Minibinder design against a Bacillota citrate lyase acyl carrier protein

The starting design is an 89-residue helical minibinder that lies mainly against a helix of its target, the citrate lyase acyl carrier protein from Bacillota. All structures and binding outcomes here are computed, not measured.

Target sequence: MEIINQSTSGTLESSDIQIILGPNKQGIDIDIRSSVQKQFGEHIDMLIRKILSDKMIEHAKVLVVDNGALDCTIRARMETAIYRSIEGNQRVEWGVIK

Starting design: MSEAEKELEELIEELVNSPKFTGKKAVKVLKKAKKKGISAKKAQRIIRKIGRKYRKSPKAAKRLAAVVLAAIAVYELDPNVLEALEAQA

Here is the predicted structure of the unmutated complex.
């Protein structure tokens, strides 16, 4: 699976996570800013890498702003960004942000 | 909490604990909630309440992630998320 378009998912609200996903030339680059970074930054990184690996994504740039999201929210927002970023269709961009 | 919101919470919890969970069932539950006037914000709060209750269950966490996806598909009218979620069945 290839990341073709930049996409976003989620919000900056409490208990939510915002994800910006884009293509990358080499490997997986993840940048995480979390309100609980010292305690959970490594966990969020590991979860995102697992989700990308499970979908056979080898090239992605991921920017993350977390405000205390539960694992189910992190997974859902990451998957949403992935689903919005595949295909060469510009329609993905209009459904990303609330 | 309204009667519709209590019903949504019960349906989600029942679905998460069901032996036959599917993404299609999650979509049906969230469509019913939207038709009854439950906002996206209230639906997400209910899902998080259940998520905190089942925070130690990996199985429940995966199912609740599908419930969050269903809410995104239904309330944001996202065809990519809807298609992906229904293909999981």
């Amino acid at each position: 699976m290839e990341i073709i378009n930049q996409s976003t998912s989620g919000t900056l609200e409490s208990s939510d996570i915002q994800i910006i996903l884009g293509p990358n030339k080499q490997g997986i680059d993840i940048d995480i800013r979390s309100s609980v970074q010292k305690q959970f930054g490594e966990h969020i990184d590991m979860l995102i890498r697992k989700i990308l690996s499970d979908k056979m994504i080898e090239h992605a740039k991921v920017l993350v702003v977390d405000n205390g999201a539960l694992d189910c929210t992190i997974r859902a927002r990451m998957e949403t960004a992935i689903y919005r970023s595949i295909e060469g269709n510009q329609r993905v961009e209009w459904g990303v942000i609330k | 909490m309204s009667e519709a919101e209590k019903e949504l919470e019960e349906l989600i919890e029942e679905l998460v604990n069901s032996p036959k969970f599917t993404g299609k069932k999650a979509v049906k539950v969230l469509k019913k909630a939207k038709k009854k006037g439950i906002s996206a914000k209230k639906a997400q709060r209910i899902i998080r309440k259940i998520g905190r209750k089942y925070r130690k269950s990996p199985k429940a966490a995966k199912r609740l992630a599908a419930v969050v996806l269903a809410a995104i598909a239904v309330y944001e009218l996202d065809p990519n998320v809807l298609e992906a979620l229904e293909a999981q069945a």

Binder helix 4 runs along the target helix, with L64, A65, V68, L69 and I72 covering target C72, R75, A76 and T80. Binder E76 and D78 form salt bridges with target R84. On either side, helix 3 reaches target S15 and L70, and helix 5 meets target T80 and Y83. Each variant is built on and compared with the incumbent, the best design so far.

The first variant is L69→V/Q88→H. Binder L69 rests on target A76, and Q88, in a loop, grazes target E79 and Y83. Predicted affinity decreases sharply, and no reliable pose emerges. Valine may be too short to reach A76, but either change could be responsible.

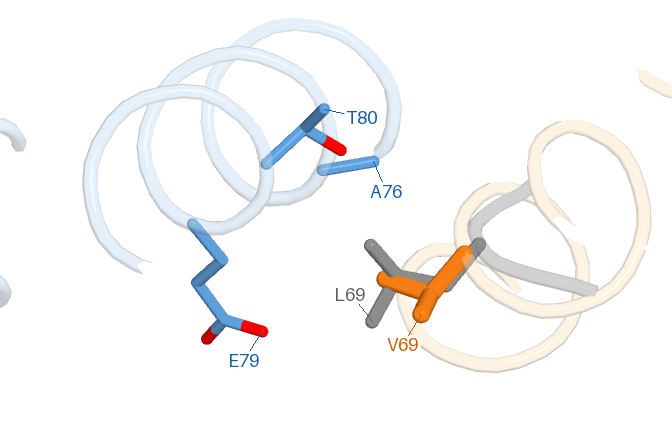
L69→V overlaid on the earlier pose near target A76, E79 and T80, with the old side chain gray, the new one orange and target residues blue. Only one of the repeated predictions is pictured each time, with dashes for its possible hydrogen bonds; the discussion ignores those that don't recur across predictions.

K41→I replaces a helix 3 lysine that only brushes target E13. The result is a large predicted loss, with no dependable binding mode. A positive charge near that glutamate may matter more than the faint contact suggests.

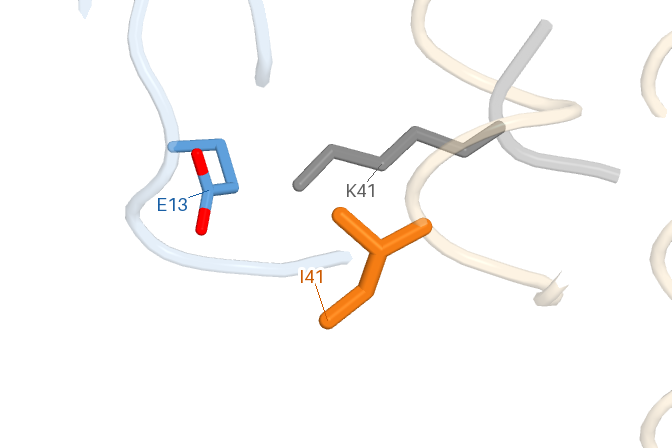
K41→I beside target E13.

L64→M/A65→K alters neighbours that both touch target C72, with A65 also against target R75. The pair is predicted to be severely damaging, and its placement is uncertain. Lysine could be repelled by R75, though its effect cannot be separated from the methionine's.

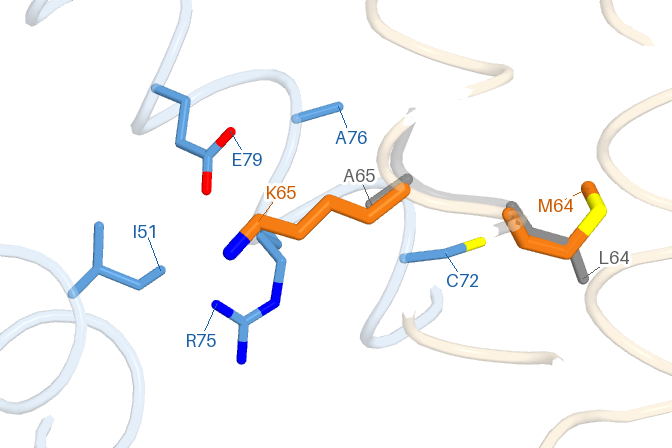
A65→K and L64→M on the earlier pose, with target C72, R75, A76 and E79.

In N80→R/Q88→Y, the helix 5 asparagine that leans on target Y83 changes along with the peripheral Q88. This variant scores far below the incumbent and yields no trustworthy pose. Both replacements are larger, so crowding is possible.

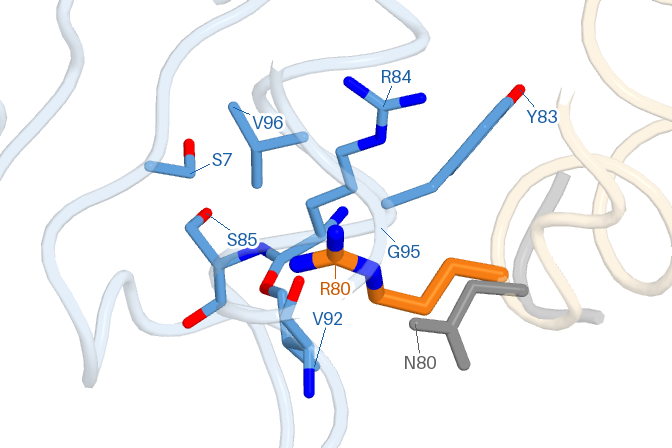
N80→R superimposed on the earlier pose, near target Y83, R84 and G95.

Q88→F changes only the glutamine that skims target E79 and Y83. Predicted affinity again falls steeply, with no settled pose. Such light contacts do not explain the loss, but all three variants with a ring at 88 fare badly, so that position could account for the earlier two as well.

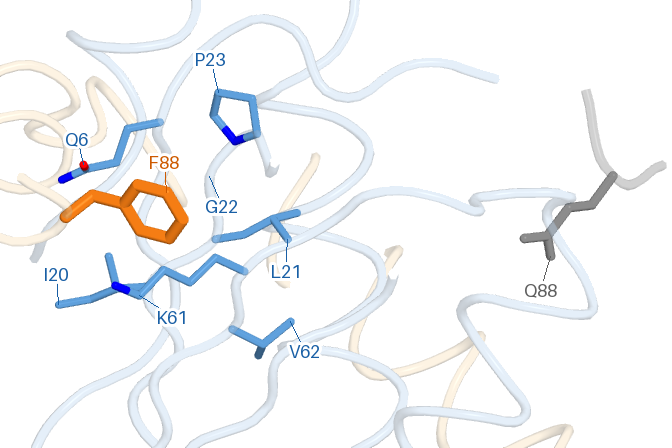
Q88→F laid onto the earlier pose, with target residues including Q6, I20, L21 and G22.

A65→F puts an aromatic ring in place of the small side chain against target C72 and R75. It brings a large predicted gain and becomes the incumbent. The pose shifts, and F65 lies against target R75, A76, E79, G95 and I97, probably filling space that alanine leaves empty. Binder K41 now packs against target E13, R48 hydrogen-bonds to the backbone of target G68, and L69 reaches target W94. Binder V81 and A84 leave target T80 and Y83 and also sit against W94.

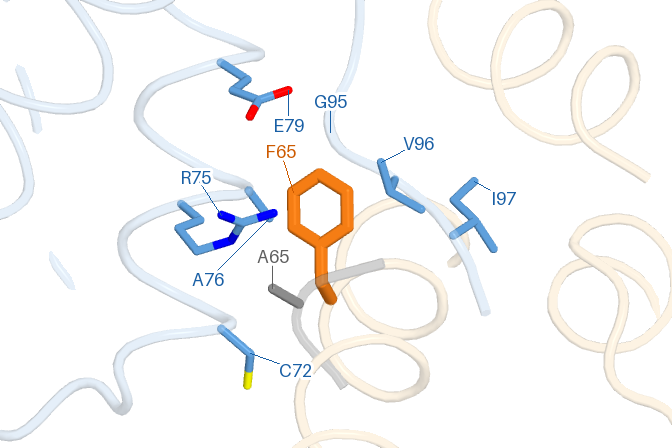
A65→F among target R75, A76, E79, G95 and I97.

Next comes I72→M/A84→V, where binder I72 covers target R77 and T80, and A84 meets target W94. The pair is predicted to be highly damaging, leaving no credible pose. Flexible methionine may fit less snugly, or valine may crowd the tryptophan.

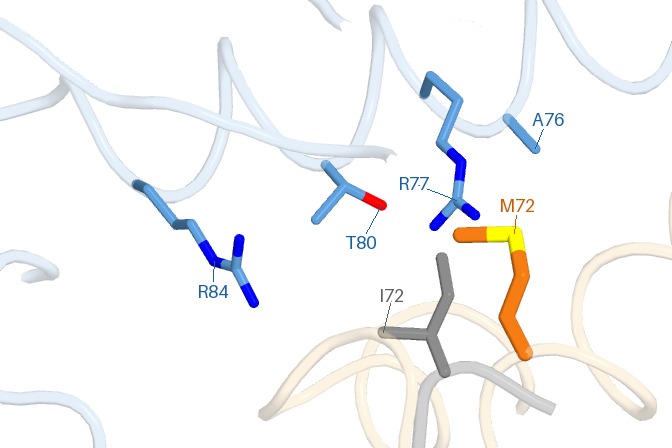
I72→M with target A76, R77, T80 and R84.

I46→V/R48→D changes helix 3. Binder I46 has no steady target contact, while R48 touches target S15 and L70 and bonds to the G68 backbone. Predicted affinity increases, and both changes carry forward. D48 hydrogen-bonds to target S15, and binder R52 takes over the bond to G68. This division of labour plausibly helps, although V46, still without a steady contact, may contribute.

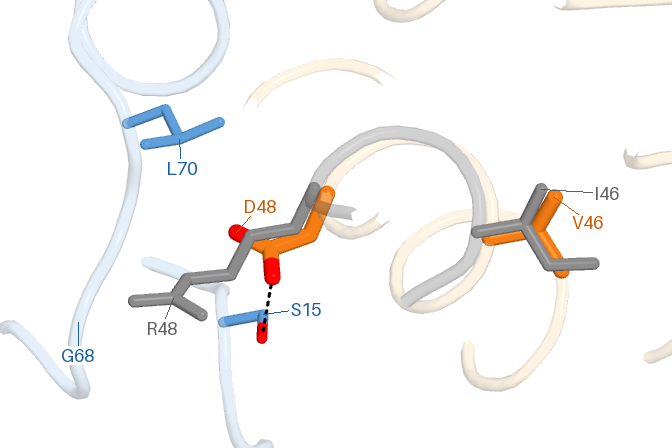
R48→D and I46→V, with target S15, G68 and L70.

Q44→E adds a charge to a helix 3 residue that lies against target D16 and hydrogen-bonds to target T73. It scores well below the incumbent, a large loss with no reliable pose. Glutamate lacks the amide's hydrogen-bond donor and would probably be repelled by D16.

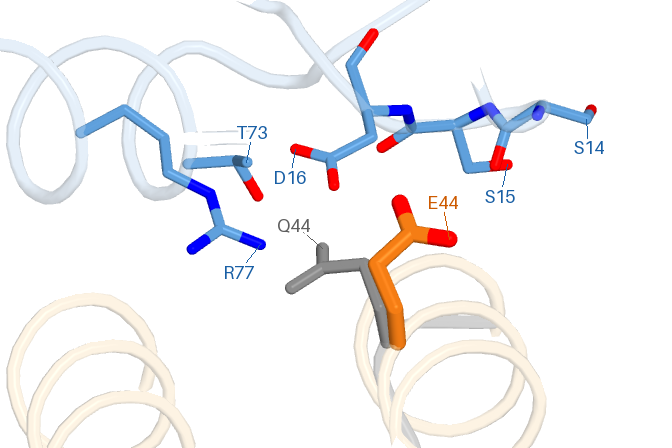
Q44→E on the earlier pose, near target S15, D16 and T73.

L69→T/D78→Y replaces the leucine on target A76 and W94 and the loop aspartate paired with target R84. A heavy predicted loss follows, and the binder cannot be placed with confidence. Threonine offers less hydrophobic surface and tyrosine cannot form the salt bridge, so either could be at fault.

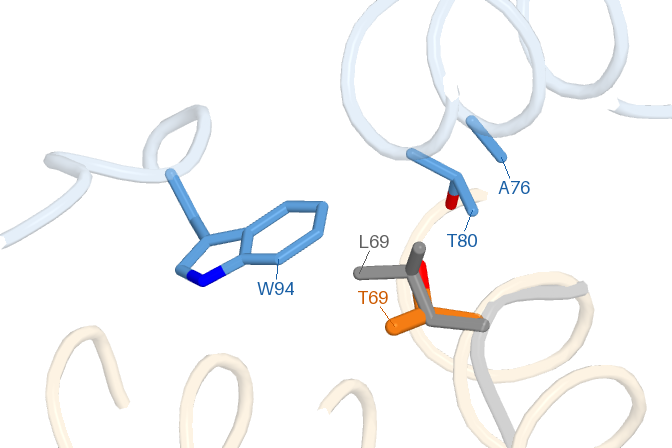
L69→T overlaid on the earlier pose, with target A76, T80 and W94.

L64→T/N80→D changes the contact with target C72 and the residue now hydrogen-bonded to target Y83. Predicted affinity drops markedly. Both new residues keep those contacts, but binder Q44 loses target D16, and binder E76 loses a salt bridge to target R77. The binder may be seated less well overall, with neither change singled out.

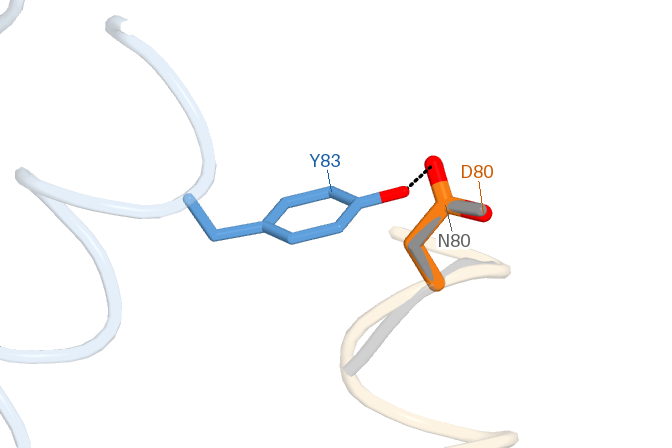
N80→D beside target Y83.

A61→S/L64→F involves two helix 4 residues at target C72, the alanine barely reaching it and the leucine resting on it. The pair is predicted to be tolerated, scoring about level, and the incumbent stays. Both contacts persist, and binder V68 adds one with target T73. Position 64 seems to have room for a ring, without clear benefit.

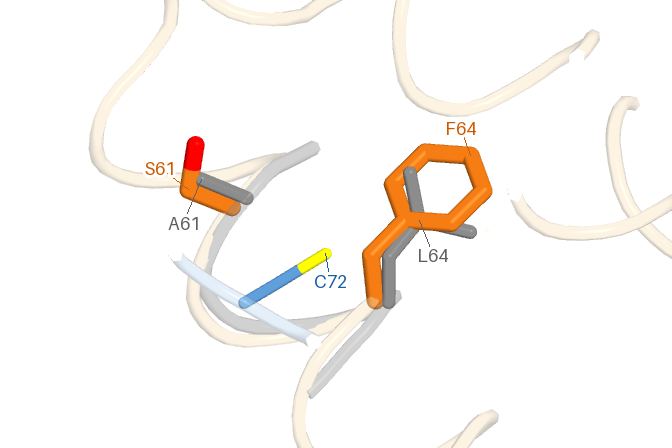
L64→F and A61→S at target C72.

R52→E reverses the charge of the helix 3 residue that bonds to the target G68 backbone and lies on target L70. This is predicted to be damaging. E52 keeps the L70 contact but loses the hydrogen bond, presumably because a carboxylate cannot donate to a backbone carbonyl.

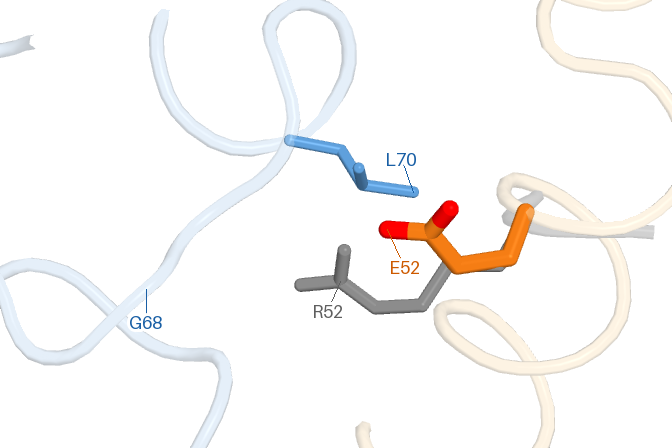
R52→E near target G68 and L70.

R52→Y/E76→D replaces the same arginine and shortens the glutamate that bridges target R77 and R84. The variant scores far below the incumbent. Y52 loses the G68 bond and hardly reaches L70, D76 pairs only with R84, and binder Q44 leaves target D16. Reach probably matters at both positions, though their shares of the loss are unknown.

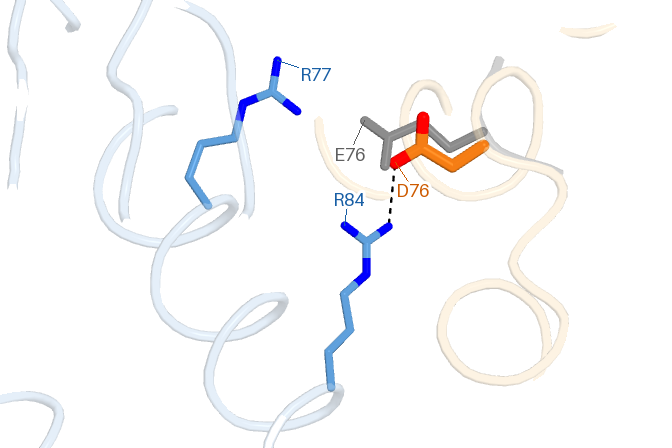
E76→D with target R77 and R84.

V81→Y enlarges a helix 5 residue that sits against target W94. Predicted affinity decreases greatly, and no convincing pose remains. There is probably too little room for the ring.

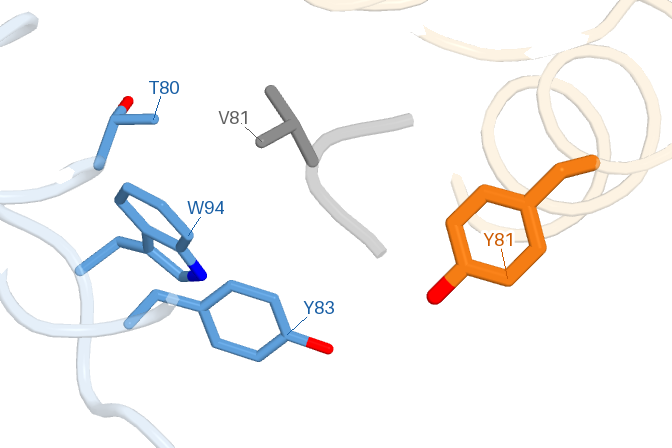
V81→Y placed on the earlier pose, among target T80, Y83 and W94.

E10→K/A66→Y combines a helix 1 position with no steady target contact and a helix 4 alanine that grazes target I97. The pair is predicted to be advantageous and becomes the incumbent. K10 makes no steady contact either, and Y66 only brushes target W94 and G95. These contacts leave the gain unexplained, and neither change can take sole credit.

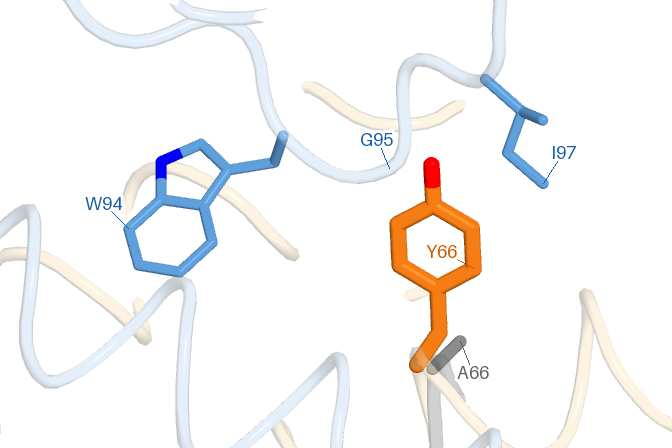
A66→Y near target W94, G95 and I97.

R52→E is tried on this new background, where the arginine still engages target G68 and L70. The outcome is again a predicted loss. E52 retains L70 but not the G68 bond, and binder Q44 loses a hydrogen bond to the target S15 backbone. The repeat supports a need for a long hydrogen-bond donor at 52.

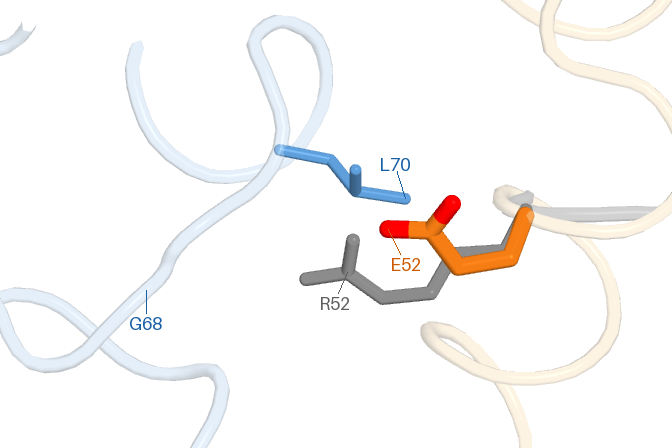
R52→E with target G68 and L70.

The best design overall carries E10→K/I46→V/R48→D/A65→F/A66→Y. It scores far above the starting design, and its interface is predicted with confidence.

Final design: MSEAEKELEKLIEELVNSPKFTGKKAVKVLKKAKKKGISAKKAQRVIDKIGRKYRKSPKAAKRLFYVVLAAIAVYELDPNVLEALEAQA

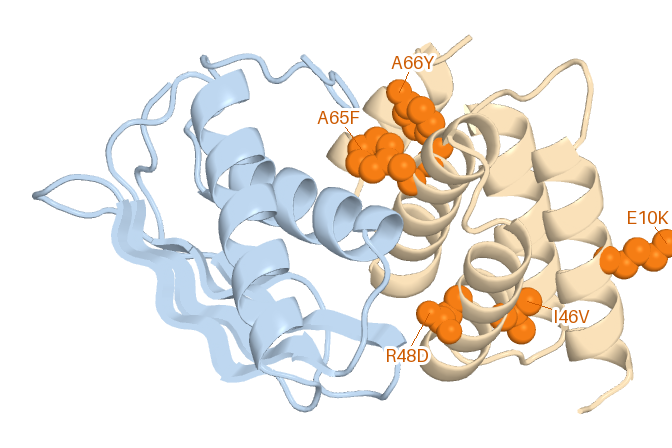
The final complex, with the target pale blue, the binder pale orange and side chains that differ from the start as orange spheres.

The predictions favor a hydrophobic helix 4 face along the target helix. Its best-supported feature is phenylalanine at binder 65, against target R75, A76, E79, W94 and G95. Binder V68, L69 and I72 continue that surface over target A76, R77, T80 and W94, while leucine or phenylalanine at 64 covers target C72.

Around this core, the predictions favor matched polar partners. On helix 3 these are binder K41 for target E13, neutral Q44 for target S15, D16 and T73, D48 for target S15, and R52 for the target G68 backbone. At the other end, binder E76 and D78 pair with target R84, E76 also reaches target R77, and N80 bonds to target Y83. Compact residues at binder 81 and 84 appear to suit target W94.

The clearest things to avoid are isoleucine at binder 41, glutamate at 44 or 52, tyrosine at 81 and phenylalanine at 88. Shortening binder L69 or E76, or removing the charge of D78, also looks unfavorable, though that evidence comes only from paired changes.